User: I'd like to understand a 66-residue minibinder against DarP, the dual-action ribosomal maturation protein of Pseudomonadota. The surface it covers is mostly helical: Ala36, Ser37 and Arg38 next to the loop residue Asn35, then a stretch from Lys93 to Arg108, then Arg154 to Arg161. What is that surface like, chemically? These are the two chains, numbered from one.

Target, DarP: MPDSEMQEDEEISRSQRKRDVEALQEIGERLVTLNASRLAQLDIPDNLRDAVREAKRLTANGAIRRQKQYIGKLMRNVDPAPILAKFQEWDGKSREQAAKFHELERWRDRLLADDKLISELILAHPRADVQRLRTLIRNANKEQAAGRPPKSSRELFKELRQLMLEESGPEDETDNEDYTQQDD
Starting binder: QEEGYTENELDMLEELGEEYAEQLAAAAASGDNSGSEIDEITFNFEDELDELLEMFEELQRYRRRQ

Predicted structure:
């Protein structure tokens, strides 16, 4: 039956049911790609979990396709919202972390090129250990000029990562400790 | 051409691997129910590794468009 499947799709609430089935199939396909620890984070029935594991073992294309269709059918008895929320959580976290990582790399490169930019970093992150940062920048440029392993550049990146990831409130008292170390 | 990880990405991978090895060593030294604890440590490591690798993929996509 060609596109005249318009014929009887209305018996199943045609357009909505078709989108629901396709969405469930897409969810099922993504479940098959998850590693064991991510699959374990999902609160799903054992029969769905076992069906996903079986799909991972199959090698024949026809068998894989049928197993994925079966997984899509099992998804009809499962609330997909928590699964989709986890997918969104993982995807959003990856993008956010990549943006932060890129910003860290940009800061590192800018500081290595012009250490005057430390003043901008300190305004945004008062917990910065200025003495340590200057030492790392100096040593990183020295190591690069000498063709040595980029030990100080790696440490600089770690320092920046700590600063930008530690935006917790009151525990910022460690800034005073960093400043005291700078005096000595 | 094959794209390797940057120095900073390699450093994060090394750091994660060192933490995993330390947690496994601590679990082995404790001796209590170490099989179950090792499974939990390994699951957490695998999740953190996937998360890190996914971030690297997004980052590499971003860099190519620059």
């Amino acid at each position: 039956m060609p596109d005249s499947e318009m014929q009887e799709d209305e018996e199943i609430s045609r357009s909505q049911r078709k989108r629901d089935v396709e969405a469930l199939q897409e969810i099922g396909e993504r479940l098959v790609t998850l590693n064991a620890s991510r699959l374990a984070q999902l609160d799903i029935p054992d029969n769905l979990r076992d069906a996903v594991r079986e799909a991972k073992r199959l090698t024949a294309n026809g068998a894989i396709r049928r197993q994925k269709q079966y997984i899509g059918k099992l998804m009809r008895n499962v609330d997909p919202a928590p699964i989709l929320a986890k997918f969104q959580e993982w995807d959003g976290k990856s993008r956010e972390q990549a943006a932060k990582f890129h910003e860290l790399e940009r800061w590192r490169d800018r500081l290595l090129a012009d250490d005057k930019l430390i003043s901008e970093l300190i305004l945004a992150h008062p917990r910065a250990d200025v003495q340590r940062l200057r030492t790392l920048i100096r040593n990183a440029n020295k190591e690069q000029a000498a063709g040595r392993p980029p030990k100080s550049s790696r440490e600089l990146f770690k320092e920046l990562r700590q600063l930008m990831l530690e935006e917790s409130g009151p525990e910022d008292e460690t800034d005073n400790e960093d400043y005291t170390q700078q005096d000595d | 051409q094959e794209e390797g990880y940057t120095e900073n990405e390699l450093d994060m991978l090394e750091e994660l691997g060192e933490e995993y090895a330390e947690q496994l060593a601590a679990a082995a030294a404790s001796g209590d129910n170490s099989g179950s604890e090792i499974d939990e440590i390994t699951f957490n490591f695998e999740d953190e590794l996937d998360e890190l690798l996914e971030m690297f993929e997004e980052l590499q996509r971003y860099r190519r468009r620059q």

Reply: It mixes two characters. Arg38, Lys93, Arg95, Arg108, Arg154, Lys158 and Arg161 make much of it basic, with Glu105 as an acidic exception. Among them lie less polar residues: Ala36, Ala98, Phe101 and Phe157. The binder offers two long helices joined by a loop. Everything here, poses and effects on binding alike, is computed and would need experiments to confirm it. For the starting binder, the model doesn't settle on one way of docking, so its contacts can't be read reliably.

User: Then take the first candidate, Glu9Asp with Leu10Asn, both early in the binder's first helix. One shortens an acid; the other swaps a greasy side chain for a polar amide. No dependable contacts are known for either old residue. Predict the outcome for complex formation.

Reply: Complex formation is predicted to be disfavoured, so the starting binder remains the working design. The docking is still unsettled, so contacts offer no explanation, and the two changes can't be told apart.

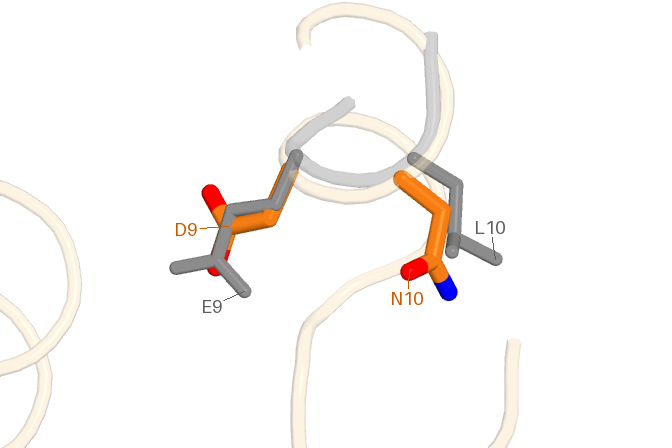
Glu9Asp and Leu10Asn in the binder's first helix, old side chains gray and new ones orange, with no target residue (blue) close enough to be drawn. Here and below, any dashes link polar atoms that lie close in one sampled model; the text follows the consensus of the predictions, so the two can differ.

User: Next is Glu14Tyr, further along the first helix. It replaces a negative charge with a large aromatic ring, and again the old residue has no reliable contacts. How's binding affected?

Reply: Negatively, according to the prediction, and the change is dropped. The new tyrosine has no dependable contacts either. Losing an acid opposite a largely basic surface may contribute, but that is only an inference.

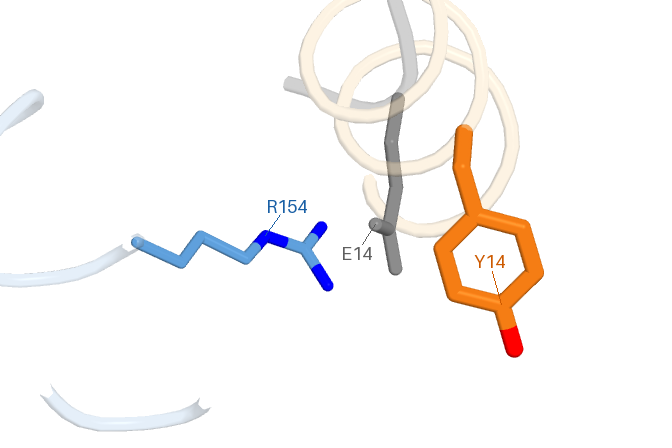
Glu14Tyr on the binder, shown with the target's Arg154.

User: Now Leu59Asn, in the second helix, putting an amide where there was a branched hydrocarbon. Leu59's partners are still unclear. I'm curious whether this candidate holds the target more firmly than the working design does.

Reply: No, it is expected to hold it less firmly, and Leu59 stays. The model gives no trustworthy contacts before or after. A plausible reason is that a polar side chain is a poor substitute for leucine if this position faces a nonpolar patch.

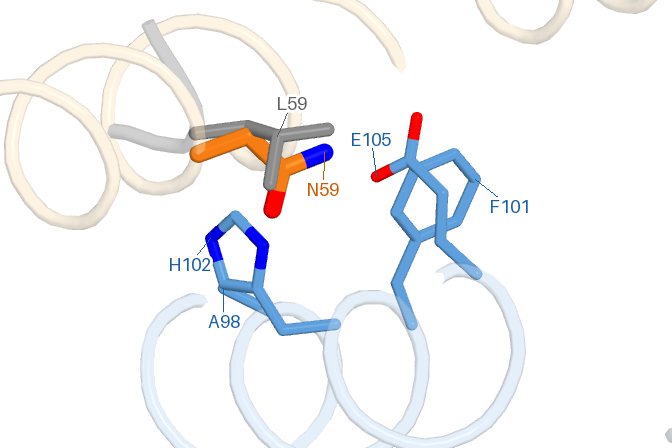
Leu59Asn on the binder, near the target's Ala98, Phe101, His102 and Glu105.

User: Glu48Lys, near the start of the second helix, reverses a charge. Glu48 has no readable contacts. What should I expect for complex formation?

Reply: Complex formation is predicted to be favoured, and Glu48Lys joins the working design. The docking now settles into a readable arrangement, yet Lys48 itself has no lasting contact with the target. The gain therefore can't be credited to a new bond at this position, and the contacts leave it unexplained.

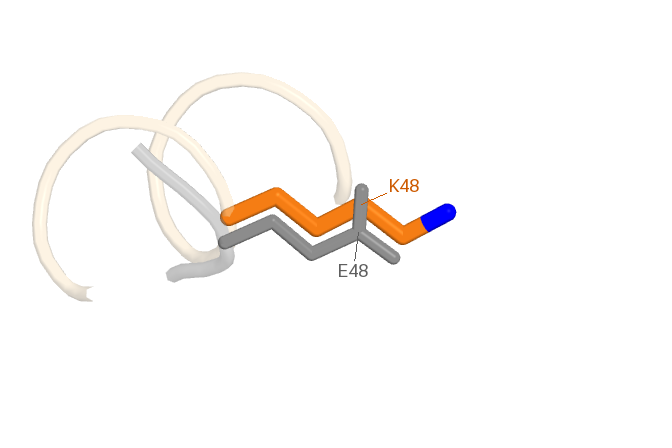
Glu48Lys in the binder's second helix, with no target residue close enough to be drawn.

User: With a readable pose, I can ask about contacts. The next candidate pairs Glu14Met, in the first helix, with Tyr62Glu, in the second. Glu14 makes no lasting contact, while Tyr62 rests against the target's His102. How's binding affected by the pair?

Reply: Negatively, the model suggests; both changes are set aside. The settled docking is lost, so neither Met14 nor Glu62 has contacts to interpret. Replacing Tyr62 removes an aromatic ring that lay against His102, which may matter, but the pair doesn't show which change does the harm.

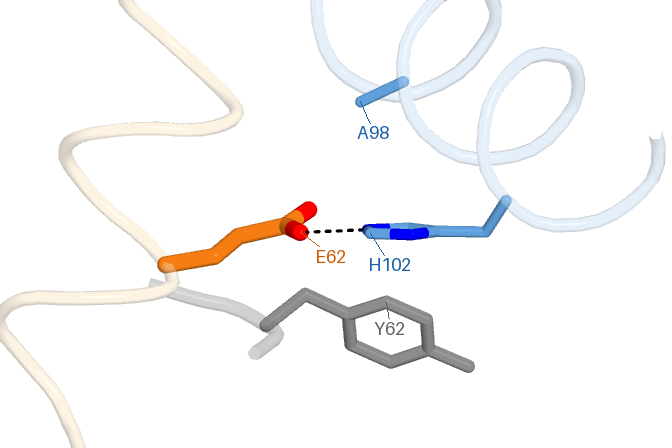
Tyr62Glu on the binder, near the target's Ala98 and His102.

User: Glu7Asp is a gentle one, near the start of the first helix: same charge, one carbon shorter. Glu7 only brushes the target's Arg154. Would this leave the target bound more firmly than the working design does?

Reply: Yes, more firmly, by the model's estimate, and Asp7 is carried forward. It now lies snugly against Arg154 instead of grazing it. The shorter acid probably suits the space beside that arginine better while keeping the opposite charge.

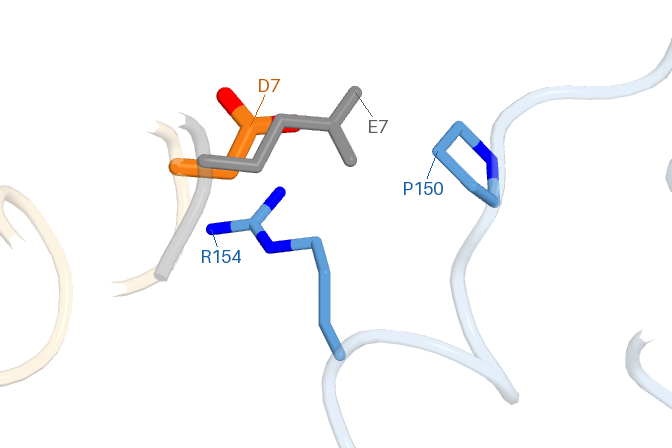
Glu7Asp on the binder, beside the target's Arg154 and Pro150.

User: Back to position 59 with Leu59Gln. Now I can see that Leu59 nestles against Ala98, Phe101 and His102 of the target. Glutamine is of similar length but polar. What is the predicted outcome for the complex?

Reply: Complex formation is predicted to be strongly disfavoured, and leucine is kept. The settled docking disappears, so Gln59 has no contacts to report. The likely reason is that an amide gives up the nonpolar contact that leucine makes with Ala98 and Phe101. That would also fit the poor forecast for asparagine here.

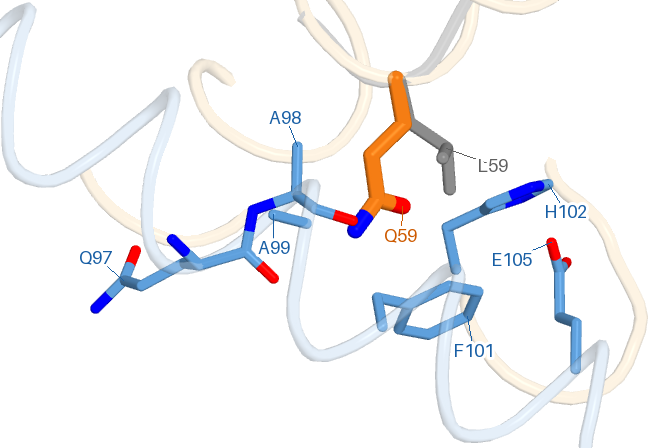
Leu59Gln on the binder, laid over the earlier pose near the target's Ala98, Phe101 and His102.

User: Met12Val, in the middle of the first helix, trades a long, flexible side chain for a compact one. Met12 touches Phe101 and Arg161 on the target. How's binding affected?

Reply: Positively, in the prediction, so Val12 enters the working design. Oddly, it keeps the contact with Arg161 but loses the one with Phe101. Direct contacts therefore don't explain the gain.

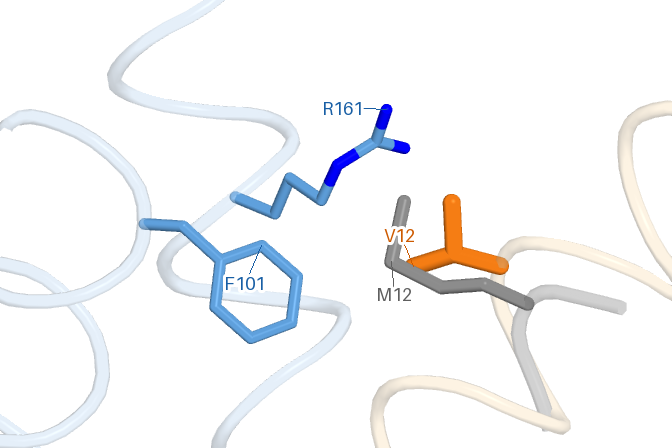
Met12Val on the binder, facing the target's Phe101 and Arg161.

User: Asp47Asn is next, near the start of the second helix. It removes a charge but hardly alters the size. Asp47 sits against the target's Ser37. Does this candidate hold on more firmly than the working design?

Reply: No, just as firmly, as far as the model can tell. Asp47 stays in the working design. Asn47 rests on Ser37 much as the aspartate did. Serine is uncharged, so a side chain of the same size without the charge can plausibly do the same job.

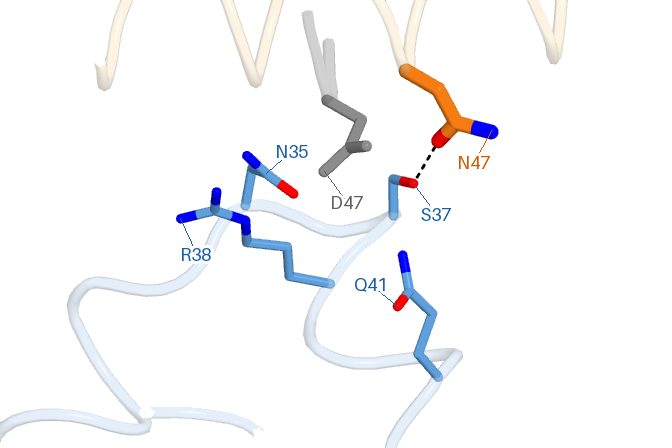
Asp47Asn on the binder, near the target's Asn35, Ser37 and Arg38.

User: The next candidate has two changes. Asn8Asp, in the first helix, gives a neutral amide a negative charge; Asn8 lies against the target's Phe157. Glu58Val, in the second helix, swaps an acid for a small hydrocarbon; Glu58 lies against Ser94 and Arg95. What is predicted for complex formation?

Reply: Complex formation is predicted to be favoured, and both changes are kept. Asp8 retains the Phe157 contact and gains a salt bridge with Arg108, though it also sits near Glu105, which carries the same negative charge. Val58 keeps Ser94 and Arg95 and adds Ala98. Elsewhere, the binder's Glu54 gains a hydrogen bond to Ser94. A new charge pair and a new nonpolar contact both make sense here, but the candidate doesn't reveal how much each contributes.

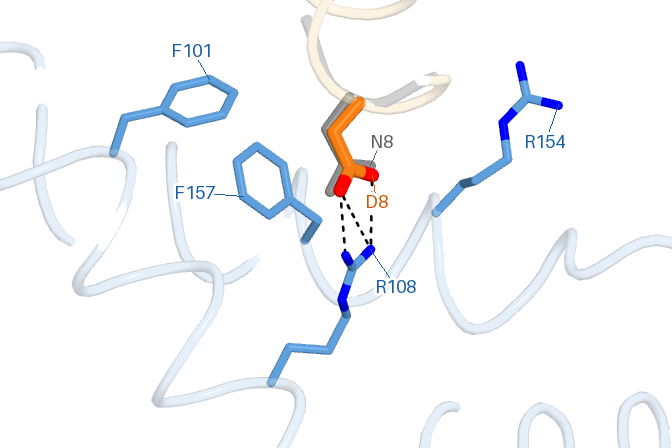
Asn8Asp on the binder, among the target's Arg108, Phe157, Arg154 and Phe101.

User: Can position 58 go smaller still? This candidate has Val58Ala together with Arg63Phe, further along the same helix. Val58 touches Ser94, Arg95 and Ala98, and Arg63 forms a salt bridge with Glu105. How's binding affected?

Reply: It isn't, really, on this prediction, and the working design keeps Val58 and Arg63. Ala58 reaches only Ser94. Phe63 gives up the salt bridge but lies against Ala98, Ala99 and His102. Other binder residues shift too: Phe56 meets Phe101, Tyr62 meets Arg95 and Arg64 pairs with Glu105, while Glu54 loses its hydrogen bond to Ser94. Gains and losses may roughly cancel, which would hide any separate effect of either change.

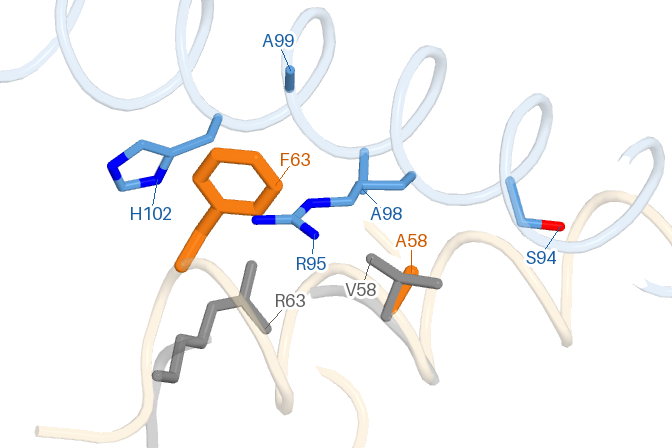
Val58Ala and Arg63Phe on the binder, near the target's Ser94, Arg95, Ala98, Ala99 and His102.

User: Here is another pair: Asp8Lys, reversing the charge in the first helix, and Leu59Gln again, now in the updated background. Asp8 pairs with Arg108, touches Phe157 and sits near Glu105. Leu59 lies against Ala98 and Phe101. Would this candidate bind more firmly than the working design?

Reply: No, far less firmly, the model predicts, and neither change is adopted. The docking is no longer settled, so the new side chains have no contacts to compare. Leu59Gln alone carried a similarly large predicted penalty in an earlier background, so it may account for much of this one. Lys8 would put a positive charge near Arg108, but its own share can't be separated.

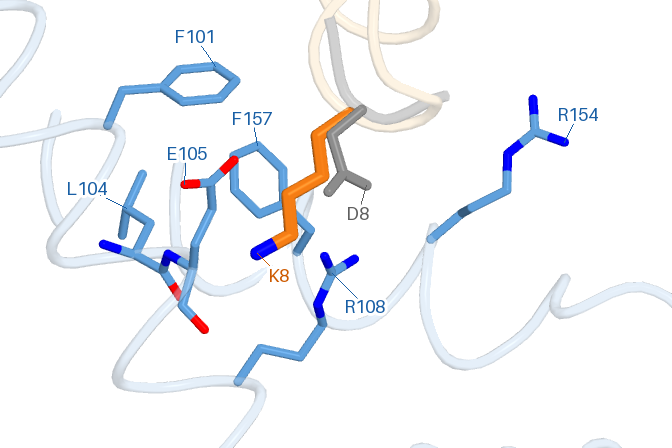
Asp8Lys on the binder, laid over the earlier pose near the target's Glu105, Arg108 and Phe157.

User: Arg65Gln removes a positive charge near the end of the second helix. Arg65 has no lasting contact with the target. What should happen to complex formation?

Reply: The change is predicted to leave complex formation unaffected, and Arg65 is retained. Gln65 makes no lasting contact either, which fits a position with little direct role at the interface.

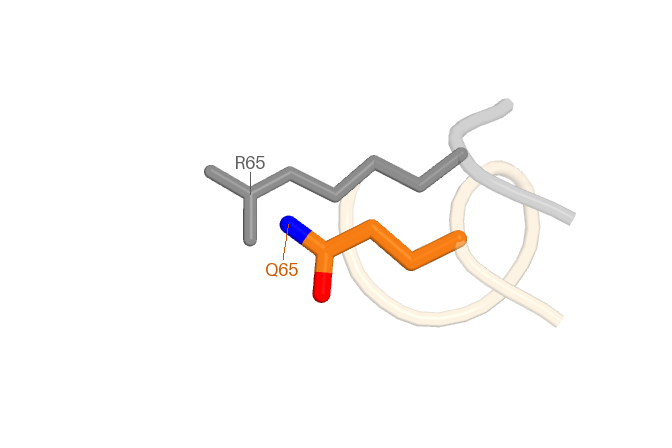
Arg65Gln near the end of the binder's second helix, with no target residue close enough to be drawn.

User: Phe56Thr replaces a large aromatic ring in the second helix with a small polar side chain. Phe56 makes only slight contact with the target's Phe101. How's binding affected?

Reply: Negatively, by the model's reckoning, so Phe56 stays. Thr56 has no lasting contact with the target. Asp8 moves onto Phe101, while Asp47 loses its contact with Ser37. Losing a large nonpolar ring may be part of the cause, although its direct contact was too slight to explain the result with confidence.

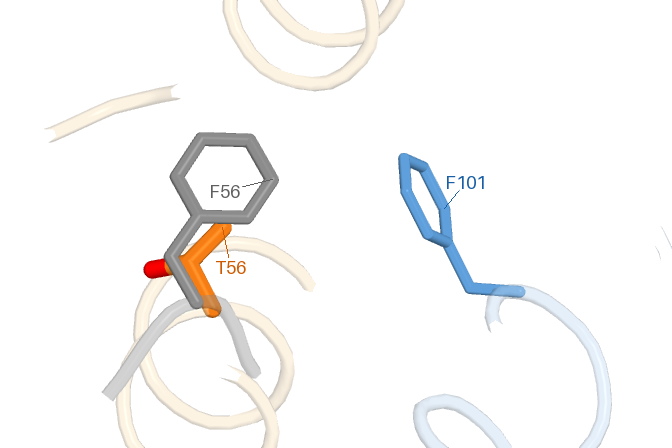
Phe56Thr on the binder, facing the target's Phe101.

User: One more pair, both in the second helix: Asp50Gln, which swaps an acid for a longer neutral amide, and Tyr62Glu, now without the methionine at 14. Asp50 hydrogen-bonds to Asn35, and Tyr62 lightly grazes Arg95. Does this bind the target more firmly than the working design?

Reply: No, about as firmly, the prediction says, and the working design stands. Gln50 keeps a hydrogen bond to Asn35, adds others to the backbone of Thr33 and Asn35, and lies against Asn35 and Arg38. Glu62 hydrogen-bonds to His102, but Arg63 loses its salt bridge with Glu105. New polar contacts may be offsetting that loss, though the pair doesn't separate the two effects.

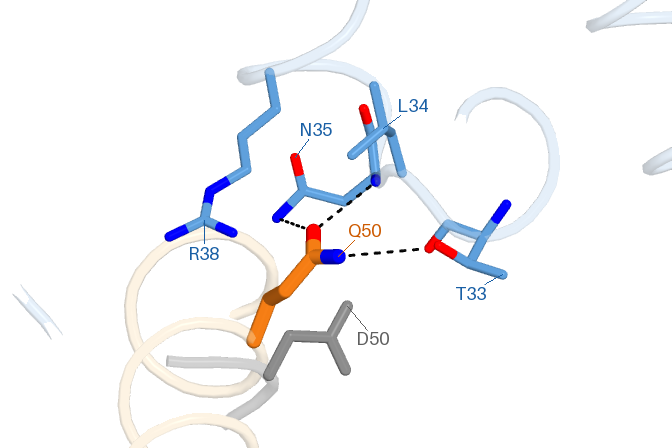
Asp50Gln on the binder, beside the target's Thr33, Asn35 and Arg38.

User: So which design comes out best overall?

Reply: The one carrying Glu7Asp, Asn8Asp, Met12Val, Glu48Lys and Glu58Val. It is predicted to bind far better than the starting binder, and the model is confident about its interface.

Best design: QEEGYTDDELDVLEELGEEYAEQLAAAAASGDNSGSEIDEITFNFEDKLDELLEMFEVLQRYRRRQ

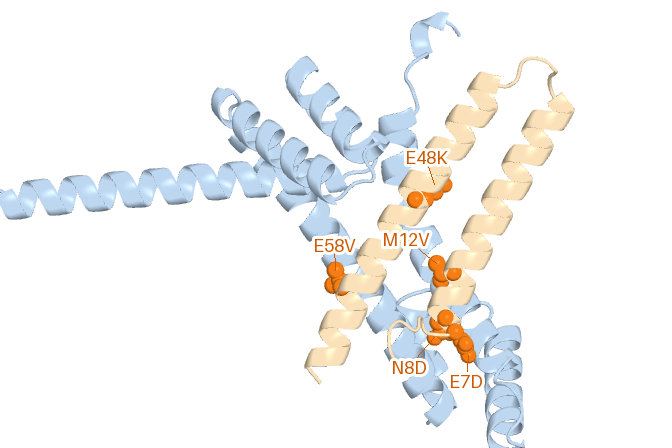
The whole complex, target in pale blue and binder in pale orange, with the side chains that differ from the starting binder as orange spheres.

User: What, then, does this target want from a binder?

Reply: The predictions favor a nonpolar core framed by acids. Leu59 is the clearest requirement: with Met55 and Val58 it covers Ala98 and Phe101, and every polar replacement tried at 59 fares worse, although one came with a second change. A small nonpolar residue suits position 58, where valine and alanine both appear workable, and a large aromatic looks worth keeping at 56.

Around that core, acids suit the basic residues. In the first helix, Asp7 and Asp11 meet Arg154, Asp8 meets Arg108 and Glu15 meets Arg161. In the second, Glu51 pairs with Lys93 and Glu54 with Arg38. Near Asn35 and Ser37, positions 47 and 50 need polar side chains more than charge, since amides seem to serve there too, with the caveat that the one at 50 was tried alongside another change.

The main thing to avoid is a polar side chain at 59. Replacing Glu14 also looks unwise, though its contacts don't say why. Arg63's salt bridge with Glu105 seems dispensable, judging only from paired changes. Finally, Lys48 and Val12 are a caution: both are predicted to help, yet their direct contacts don't explain how.